# Side-chain replacements in a nanobody against a Bacillota prophage protein

## The starting design

The starting design was a 126-residue nanobody (VHH) directed at a prophage protein from Bacillota, or possibly one domain of it. All structures and outcomes here came from computational prediction, and none was confirmed by experiment.

Target sequence: MYVNKESVKEKNFLASAKYQNFTEQVDDTGIKADEKGRKIVQAGTVYKKGEKAIGLVFADVDVTYGPQPAAIMVEGYVLEARLPAVVSSEDKATMTGIKFR

Starting nanobody: QVQLQESGGGLVQAGGSLRLSCAASGNISNIVEMGWYRQAPGKERELVASIFELGYTDYADSVKGRFTISRDNAKNTVYLQMNSLKPEDTAVYYCAAEDYDLAIPGGNGEDRFQYWGQGTQVTVSS

Structure prediction before any mutation:
């Protein structure tokens, strides 16, 4: 069972407690190790299946030792300014369950 | 269905204050955002302020610093405290609510709100 105290802060981008998550495999593709050798996928990062954005990583995921199952928010309301990166218009268009506010 | 009932409108002199209330009733468990719009005669309806269930607020530039939106989640009631009122604030004020289950993609304007109150008149005399 994984509980990360930093995961509580990921809720800061939620405008509402209403959301739906799917479990997906999150791997280390494109993830640079930090100075301590940890590979972390930040909460709020766009998750893609193939080339299609399907949702946002719900909580930080440590993928240092390989892929991990993690929650991907596919429906919900987010405060765009609190996300870790700008979400492109192309990605927003395929994440039809996410309302960016 | 959700019903919205506004109260608190009326006639006030410029510089005065009013507090609007909007009570939501019915099947309200999925209301994620509530807000106030206003429409002056001959003008398009415009957002005044909105508030999300978790407390994030948005204001029209014309009312920032003078109006404060707040929400009592236990009562499912939203308030608009209107201070330093100006004749330009004269309008019918409408309460609106957004339902999670009825939301559509890309709804950033007033079309994101599915429920509307009947409106309450605010008249600010000079």
């Amino acid at each position: 069972m994984y509980v990360n105290k930093e995961s509580v802060k990921e809720k800061n981008f939620l405008a509402s407690a209403k959301y739906q998550n799917f479990t997906e495999q999150v791997d280390d593709t494109g993830i640079k190790a930090d100075e301590k050798g940890r590979k972390i996928v930040q909460a709020g990062t766009v998750y893609k299946k193939g080339e299609k954005a399907i949702g946002l990583v719900f909580a930080d995921v440590d993928v240092t030792y390989g892929p991990q199952p993690a929650a991907i928010m596919v429906e919900g309301y987010v405060l765009e300014a609190r996300l870790p990166a700008v979400v492109s218009s192309e990605d927003k268009a395929t994440m039809t369950g996410i309302k960016f506010r | 269905q959700v019903q919205l009932q506004e109260s608190g409108g009326g006639l006030v002199q410029a510089g005065g204050s009013l507090r609007l209330s909007c009570a939501a009733s019915g099947n309200i468990s999925n209301i994620v955002e509530m807000g106030w719009y206003r429409q002056a005669p001959g003008k398009e309806r415009e957002l005044v302020a909105s508030i999300f269930e978790l407390g994030y607020t948005d204001y029209a530039d014309s009312v920032k610093g003078r109006f404060t939106i707040s929400r009592d989640n236990a009562k499912n009631t939203v308030y608009l405290q209107m201070n330093s009122l100006k004749p330009e604030d004269t309008a019918v004020y409408y309460c609106a609510a957004e339902d999670y289950d009825l939301a559509i993609p890309g709804g950033n304007g007033e079309d994101r709100f599915q429920y509307w109150g009947q409106g309450t008149q605010v008249t600010v005399s000079s």

Residues are numbered sequentially along each chain, without an antibody numbering scheme. The binder's CDR1 and CDR2 lay along the target loop from Leu14 to Lys18, while CDR3 reached over strands carrying the target's Glu75, Tyr77, Lys99 and Arg101. The binder's Glu33 and Glu98 both formed salt bridges with Arg101. Each candidate was built from, and compared with, the best design so far, called the baseline.

## CDR3 and the flanks of CDR2

The first replacement, E110A, removed a CDR3 glutamate that had no stable contact with the target. The candidate ranked about level with the baseline and was set aside. Alanine made no lasting contact either, suggesting that this position lay outside the working interface.

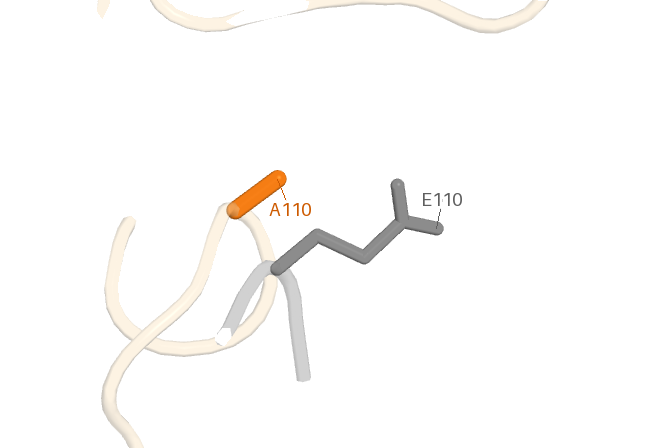
E110A, with no target residue near enough to draw; close-ups show the old side chain in gray, the new one in orange and target residues in blue. In every panel, a dashed line is a polar contact in that particular model; the text goes by what most predictions agree on, which may be fewer bonds.

L54D changed a CDR2 leucine that rested against the target's Leu14, Ala15 and Ser16. It was predicted to bind much more weakly, and no reliable complex emerged. A short, charged side chain probably could not cover this partly nonpolar patch, and would be costly to strip of water.

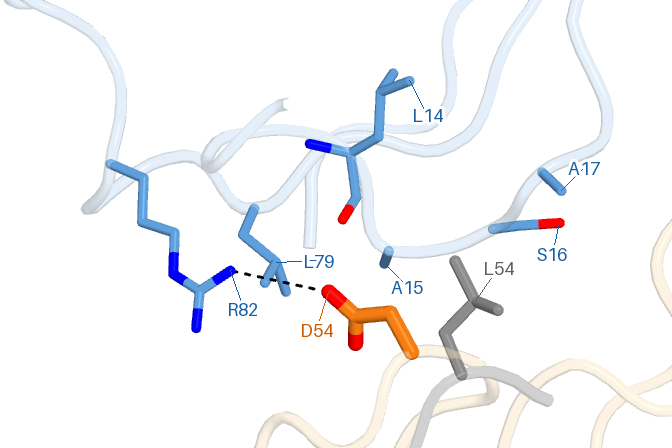
L54D beside target Leu14, Ala15, Ser16, Ala17, Leu79 and Arg82.

In CDR3, Tyr100 lay against the target's Lys18, Tyr19 and Tyr77 and hydrogen-bonded to Glu75. Replacing it through Y100D was predicted to be tolerated, without displacing the baseline. Aspartate still touched Lys18 and Tyr77 and hydrogen-bonded to the latter, while the binder's Glu98 lost its hold on Tyr77 and Ser29 its backbone bond to Lys18. The new bond may have offset these losses.

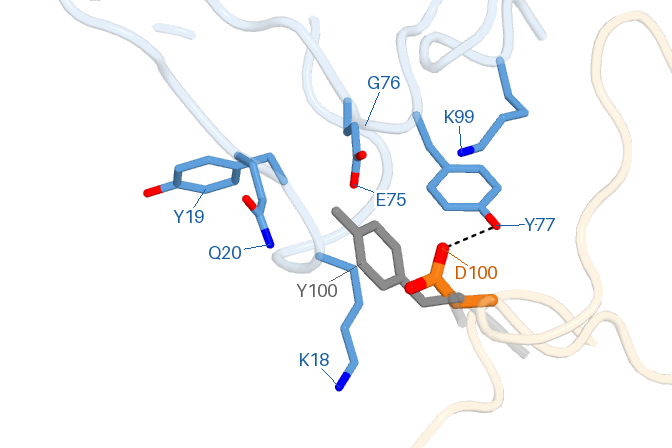
Y100D among target Lys18, Tyr19, Glu75, Tyr77 and their neighbors.

F52L exchanged the CDR2 phenylalanine that contacted the target's Ala15 and Arg101. Predicted binding was essentially unchanged, and phenylalanine stayed. Leucine reached the same partners, so nonpolar bulk appeared to suffice without an aromatic ring.

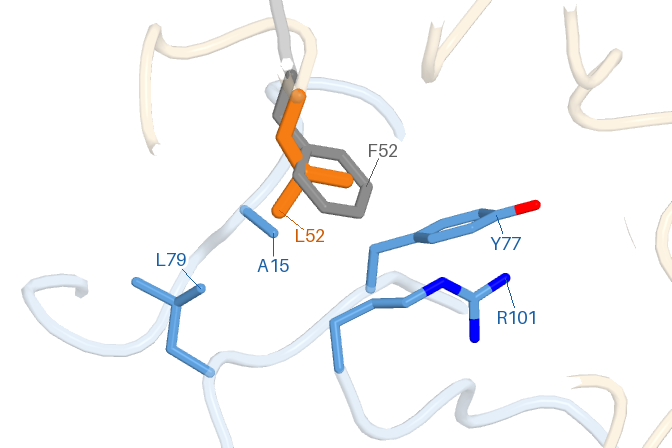
F52L with target Ala15, Tyr77, Leu79 and Arg101.

L54W put tryptophan in place of the binder leucine lying on target residues Leu14 to Ser16. This candidate ranked far worse, and its placement on the target was uncertain. Hydrophobicity alone was evidently not enough, and the large indole may not have fitted against the loop.

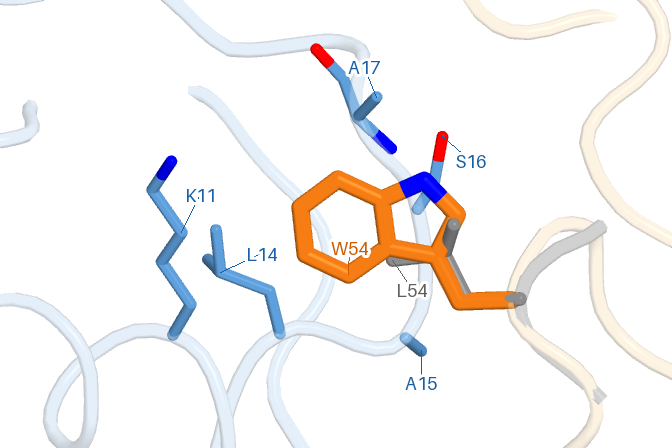
L54W, laid onto the earlier design's pose, near target Lys11 and Leu14 to Ala17.

The binder's Ala103 touched the target's Lys99, and A103E introduced an acid there. The effect was predicted to be neutral, so the baseline stood. Despite the nearby positive charge, glutamate formed no persistent contact, perhaps because it remained in solvent.

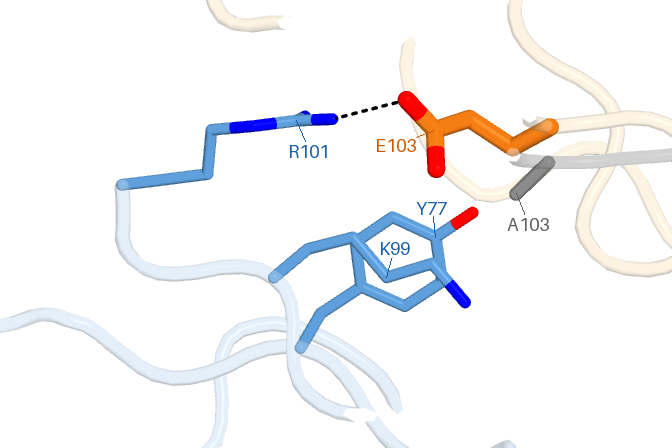
A103E near target Tyr77, Lys99 and Arg101.

## CDR1 and CDR2 along the target loop

V32F enlarged a CDR1 valine nestled among the target's Ser16, Lys18 and Tyr77. It was predicted to diminish binding. Phenylalanine kept Ser16 and Tyr77 but traded Lys18 for Ala15. The binder's Phe52, Leu54 and Tyr100 picked up contacts, yet Glu98 no longer packed against target Tyr77, and Tyr100 lost its hydrogen bond to Glu75. The ring probably nudged the interface into a poorer fit.

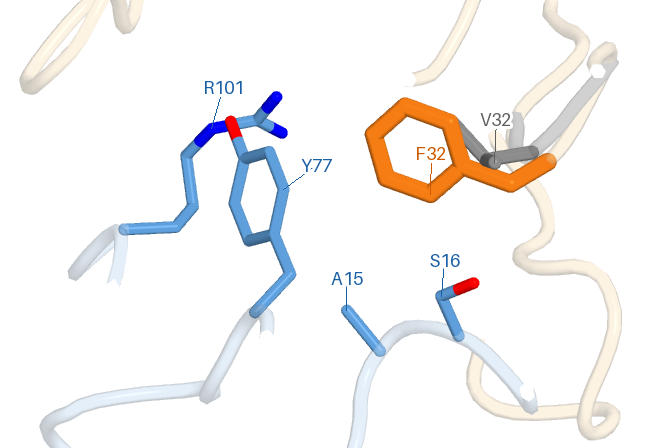
V32F, with the old binder laid onto the new pose, beside target Ala15, Ser16, Tyr77 and Arg101.

With L54Y, tyrosine took over from the binder leucine covering the target's Leu14, Ala15 and Ser16. The candidate was predicted to bind more weakly. Tyrosine kept those contacts, reached Ala17 and made a backbone-to-backbone hydrogen bond with Ala15, but the binder's Asn30 lost its bond to target Lys18. As with tryptophan, extra bulk may have disturbed the seating, though less severely.

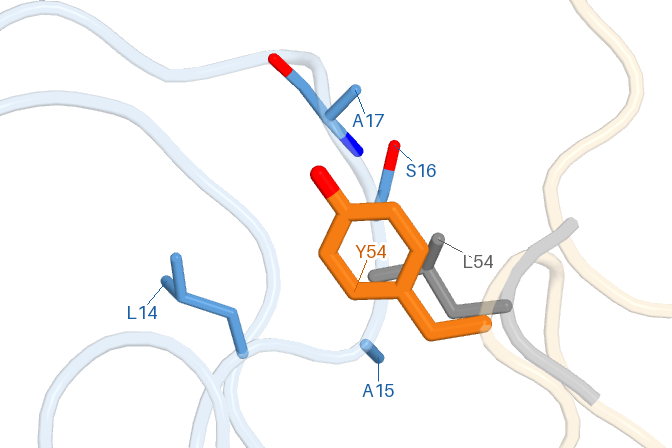
L54Y against target Leu14, Ala15, Ser16 and Ala17.

F52P substituted proline for the binder ring between target Ala15 and Arg101. The replacement was predicted to be severely damaging, and the model could not dock the candidate with confidence. Proline lacks the reach of phenylalanine or leucine and may also have distorted the CDR2 backbone.

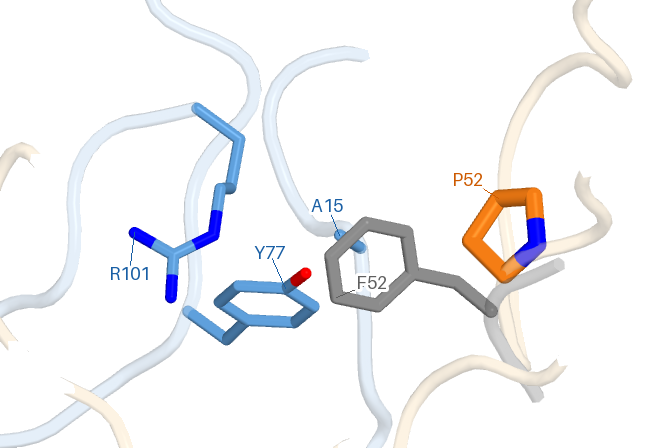
F52P with target Ala15, Tyr77 and Arg101.

Next door, the binder's Glu53 hydrogen-bonded to the target's Ser16, and E53M made it a methionine. Predicted binding fell sharply, leaving no dependable pose. Methionine is similar in length but a poor hydrogen-bond acceptor, which pointed to the carboxylate as the useful feature.

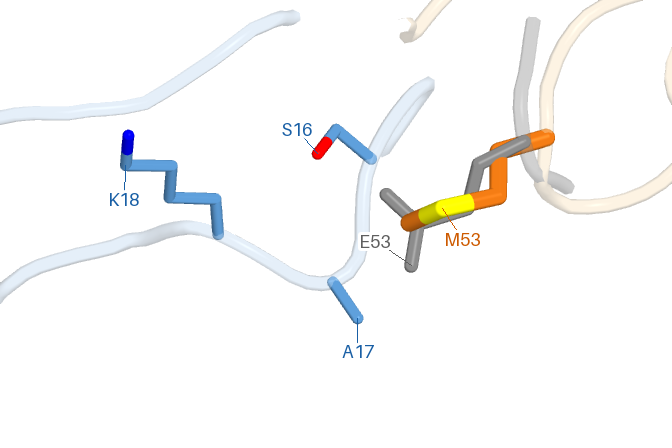
E53M near target Ser16, Ala17 and Lys18.

F52K placed lysine where the binder's phenylalanine met target Ala15 and Arg101. It ranked far below the baseline and gave no trustworthy binding mode. A positive charge beside Arg101, in a spot that had accepted nonpolar leucine, was the likely problem.

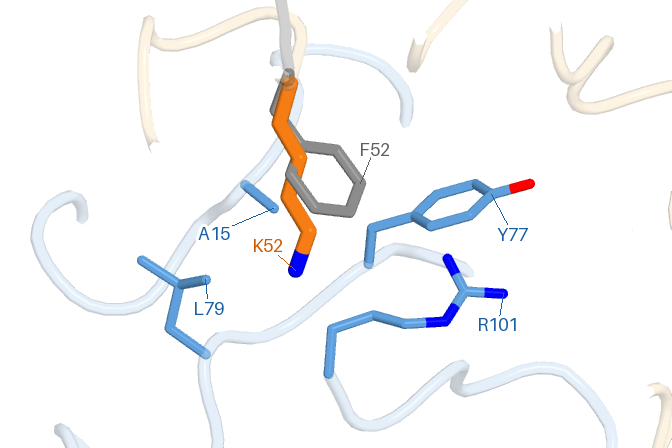
F52K, laid onto the earlier design's pose, with target Ala15, Tyr77, Leu79 and Arg101.

E53L swapped the binder glutamate bonded to target Ser16 for leucine. This was predicted to weaken binding greatly, and the complex was again poorly defined. Like methionine, leucine presumably left the serine hydroxyl without a good partner.

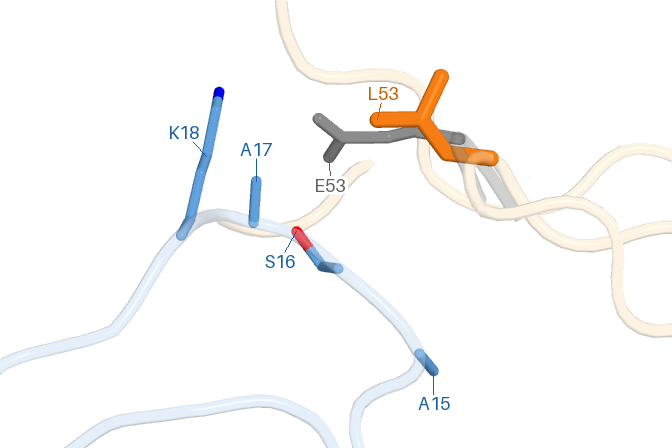
E53L beside target Ala15, Ser16, Ala17 and Lys18.

## CDR3 over the strands and CDR2 at target Ser16

In CDR3, P105R replaced a proline that leaned on the target's Thr96. The candidate was predicted to bind more tightly and became the baseline. Arginine formed a salt bridge with target Glu75, the binder's Ile104 settled onto Glu75 and Gly76, and its Phe52 reached Tyr77. In exchange, the binder's Leu54 slipped off Leu14 and Gly107 lost its backbone bond to Arg101. The charge pair, perhaps helped by removing proline's backbone constraint, seemed to seat CDR3 better.

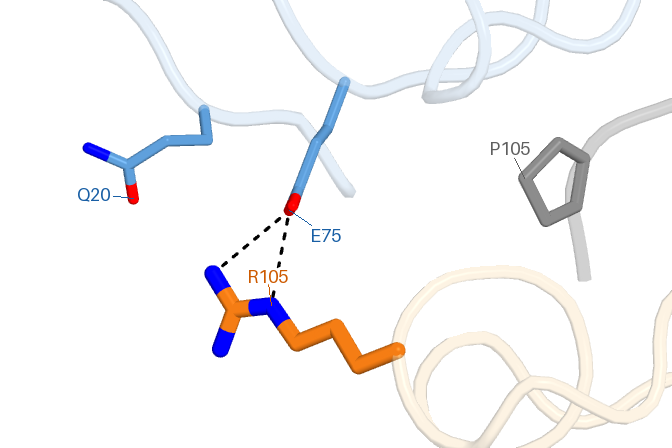
P105R, with the old binder laid onto the new pose, near target Gln20 and Glu75.

In this baseline, the binder's Glu53 touched and hydrogen-bonded to target Ser16 and also bonded to the backbone of Ala17. E53D shortened it by one methylene. The replacement was predicted to be advantageous and was carried forward with P105R. Aspartate preserved those interactions, and the binder's Leu54 regained target Leu14. A shorter, less flexible acid may have held CDR2 more snugly against the loop.

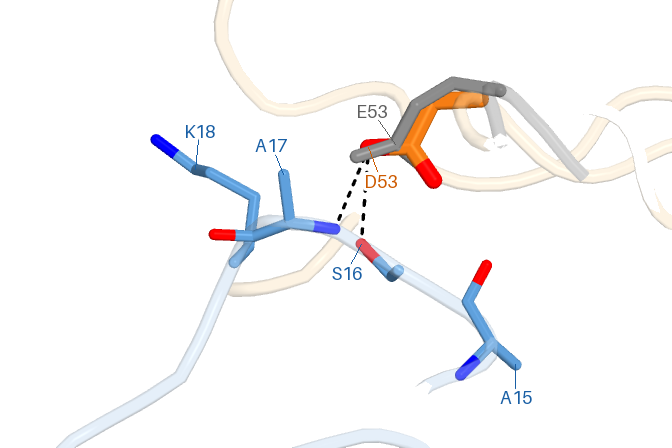
E53D with target Ala15, Ser16, Ala17 and Lys18.

D53F then exchanged that aspartate, with its bonds to target Ser16 and Ala17, for phenylalanine. The candidate ranked much worse and could not be placed reliably, so aspartate remained. Every nonpolar residue tried here had fared badly, consistent with a need for a hydrogen-bond acceptor.

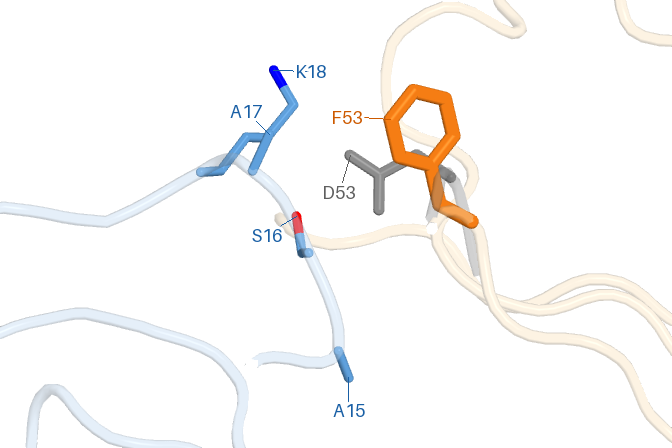
D53F against target Ala15, Ser16, Ala17 and Lys18.

R112D reversed the charge of a CDR3 arginine that lay against the target's likewise positive Arg101. It was predicted to make little difference and was not adopted. Aspartate found no steady partner, while the binder's Glu98 lost its salt bridge to Arg101 and Ala103 its backbone bond to Lys99. These losses may have cancelled any relief from repulsion.

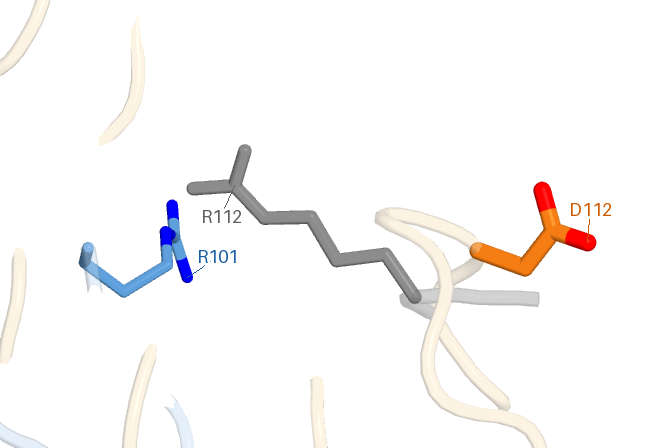
R112D near target Arg101.

## The resulting interface

The best design overall was E53D/P105R. It ranked far better than the starting nanobody, and its interface was predicted with confidence.

Final nanobody: QVQLQESGGGLVQAGGSLRLSCAASGNISNIVEMGWYRQAPGKERELVASIFDLGYTDYADSVKGRFTISRDNAKNTVYLQMNSLKPEDTAVYYCAAEDYDLAIRGGNGEDRFQYWGQGTQVTVSS

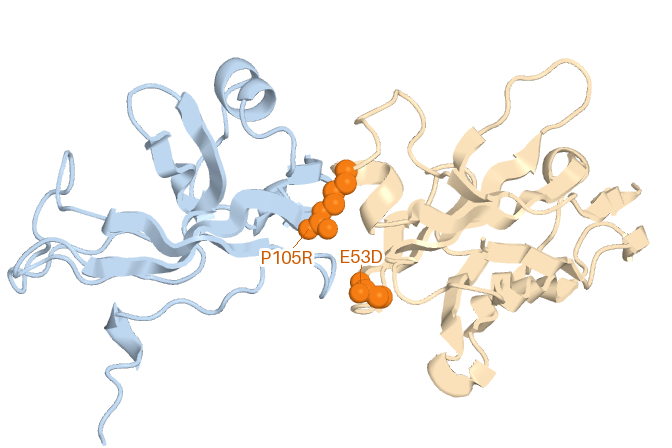
The whole final complex, with the target in pale blue, the binder in pale orange and the side chains that differ from the start as orange spheres.

The predictions favored a close fit between CDR2 and the target's Leu14–Ala17 stretch. Binder position 53 needed an acid to accept hydrogen bonds from Ser16 and the Ala17 backbone, with aspartate preferred to glutamate. Position 52 called for a substantial nonpolar side chain, phenylalanine or leucine, against Ala15 and Arg101. Leucine suited position 54 best among those tried, and compact valine suited position 32 better than phenylalanine.

On the target's strands, the predictions favored arginine at binder position 105, paired with Glu75, with the binder's Ile104 packed alongside. The binder's Glu33 and Glu98 also paired with target Arg101 in the final model, although neither was varied. Binder positions 100, 103, 110 and 112 each accepted the one replacement tried, without gain.

The choices to avoid, by these predictions, were nonpolar residues at binder position 53, proline or lysine at 52, aspartate or large aromatics at 54, and a bulky ring at 32. Added contacts or a nearby opposite charge did not by themselves improve predicted binding. The gains came from a salt bridge that actually formed in the model and a shorter acid that kept its hydrogen bonds.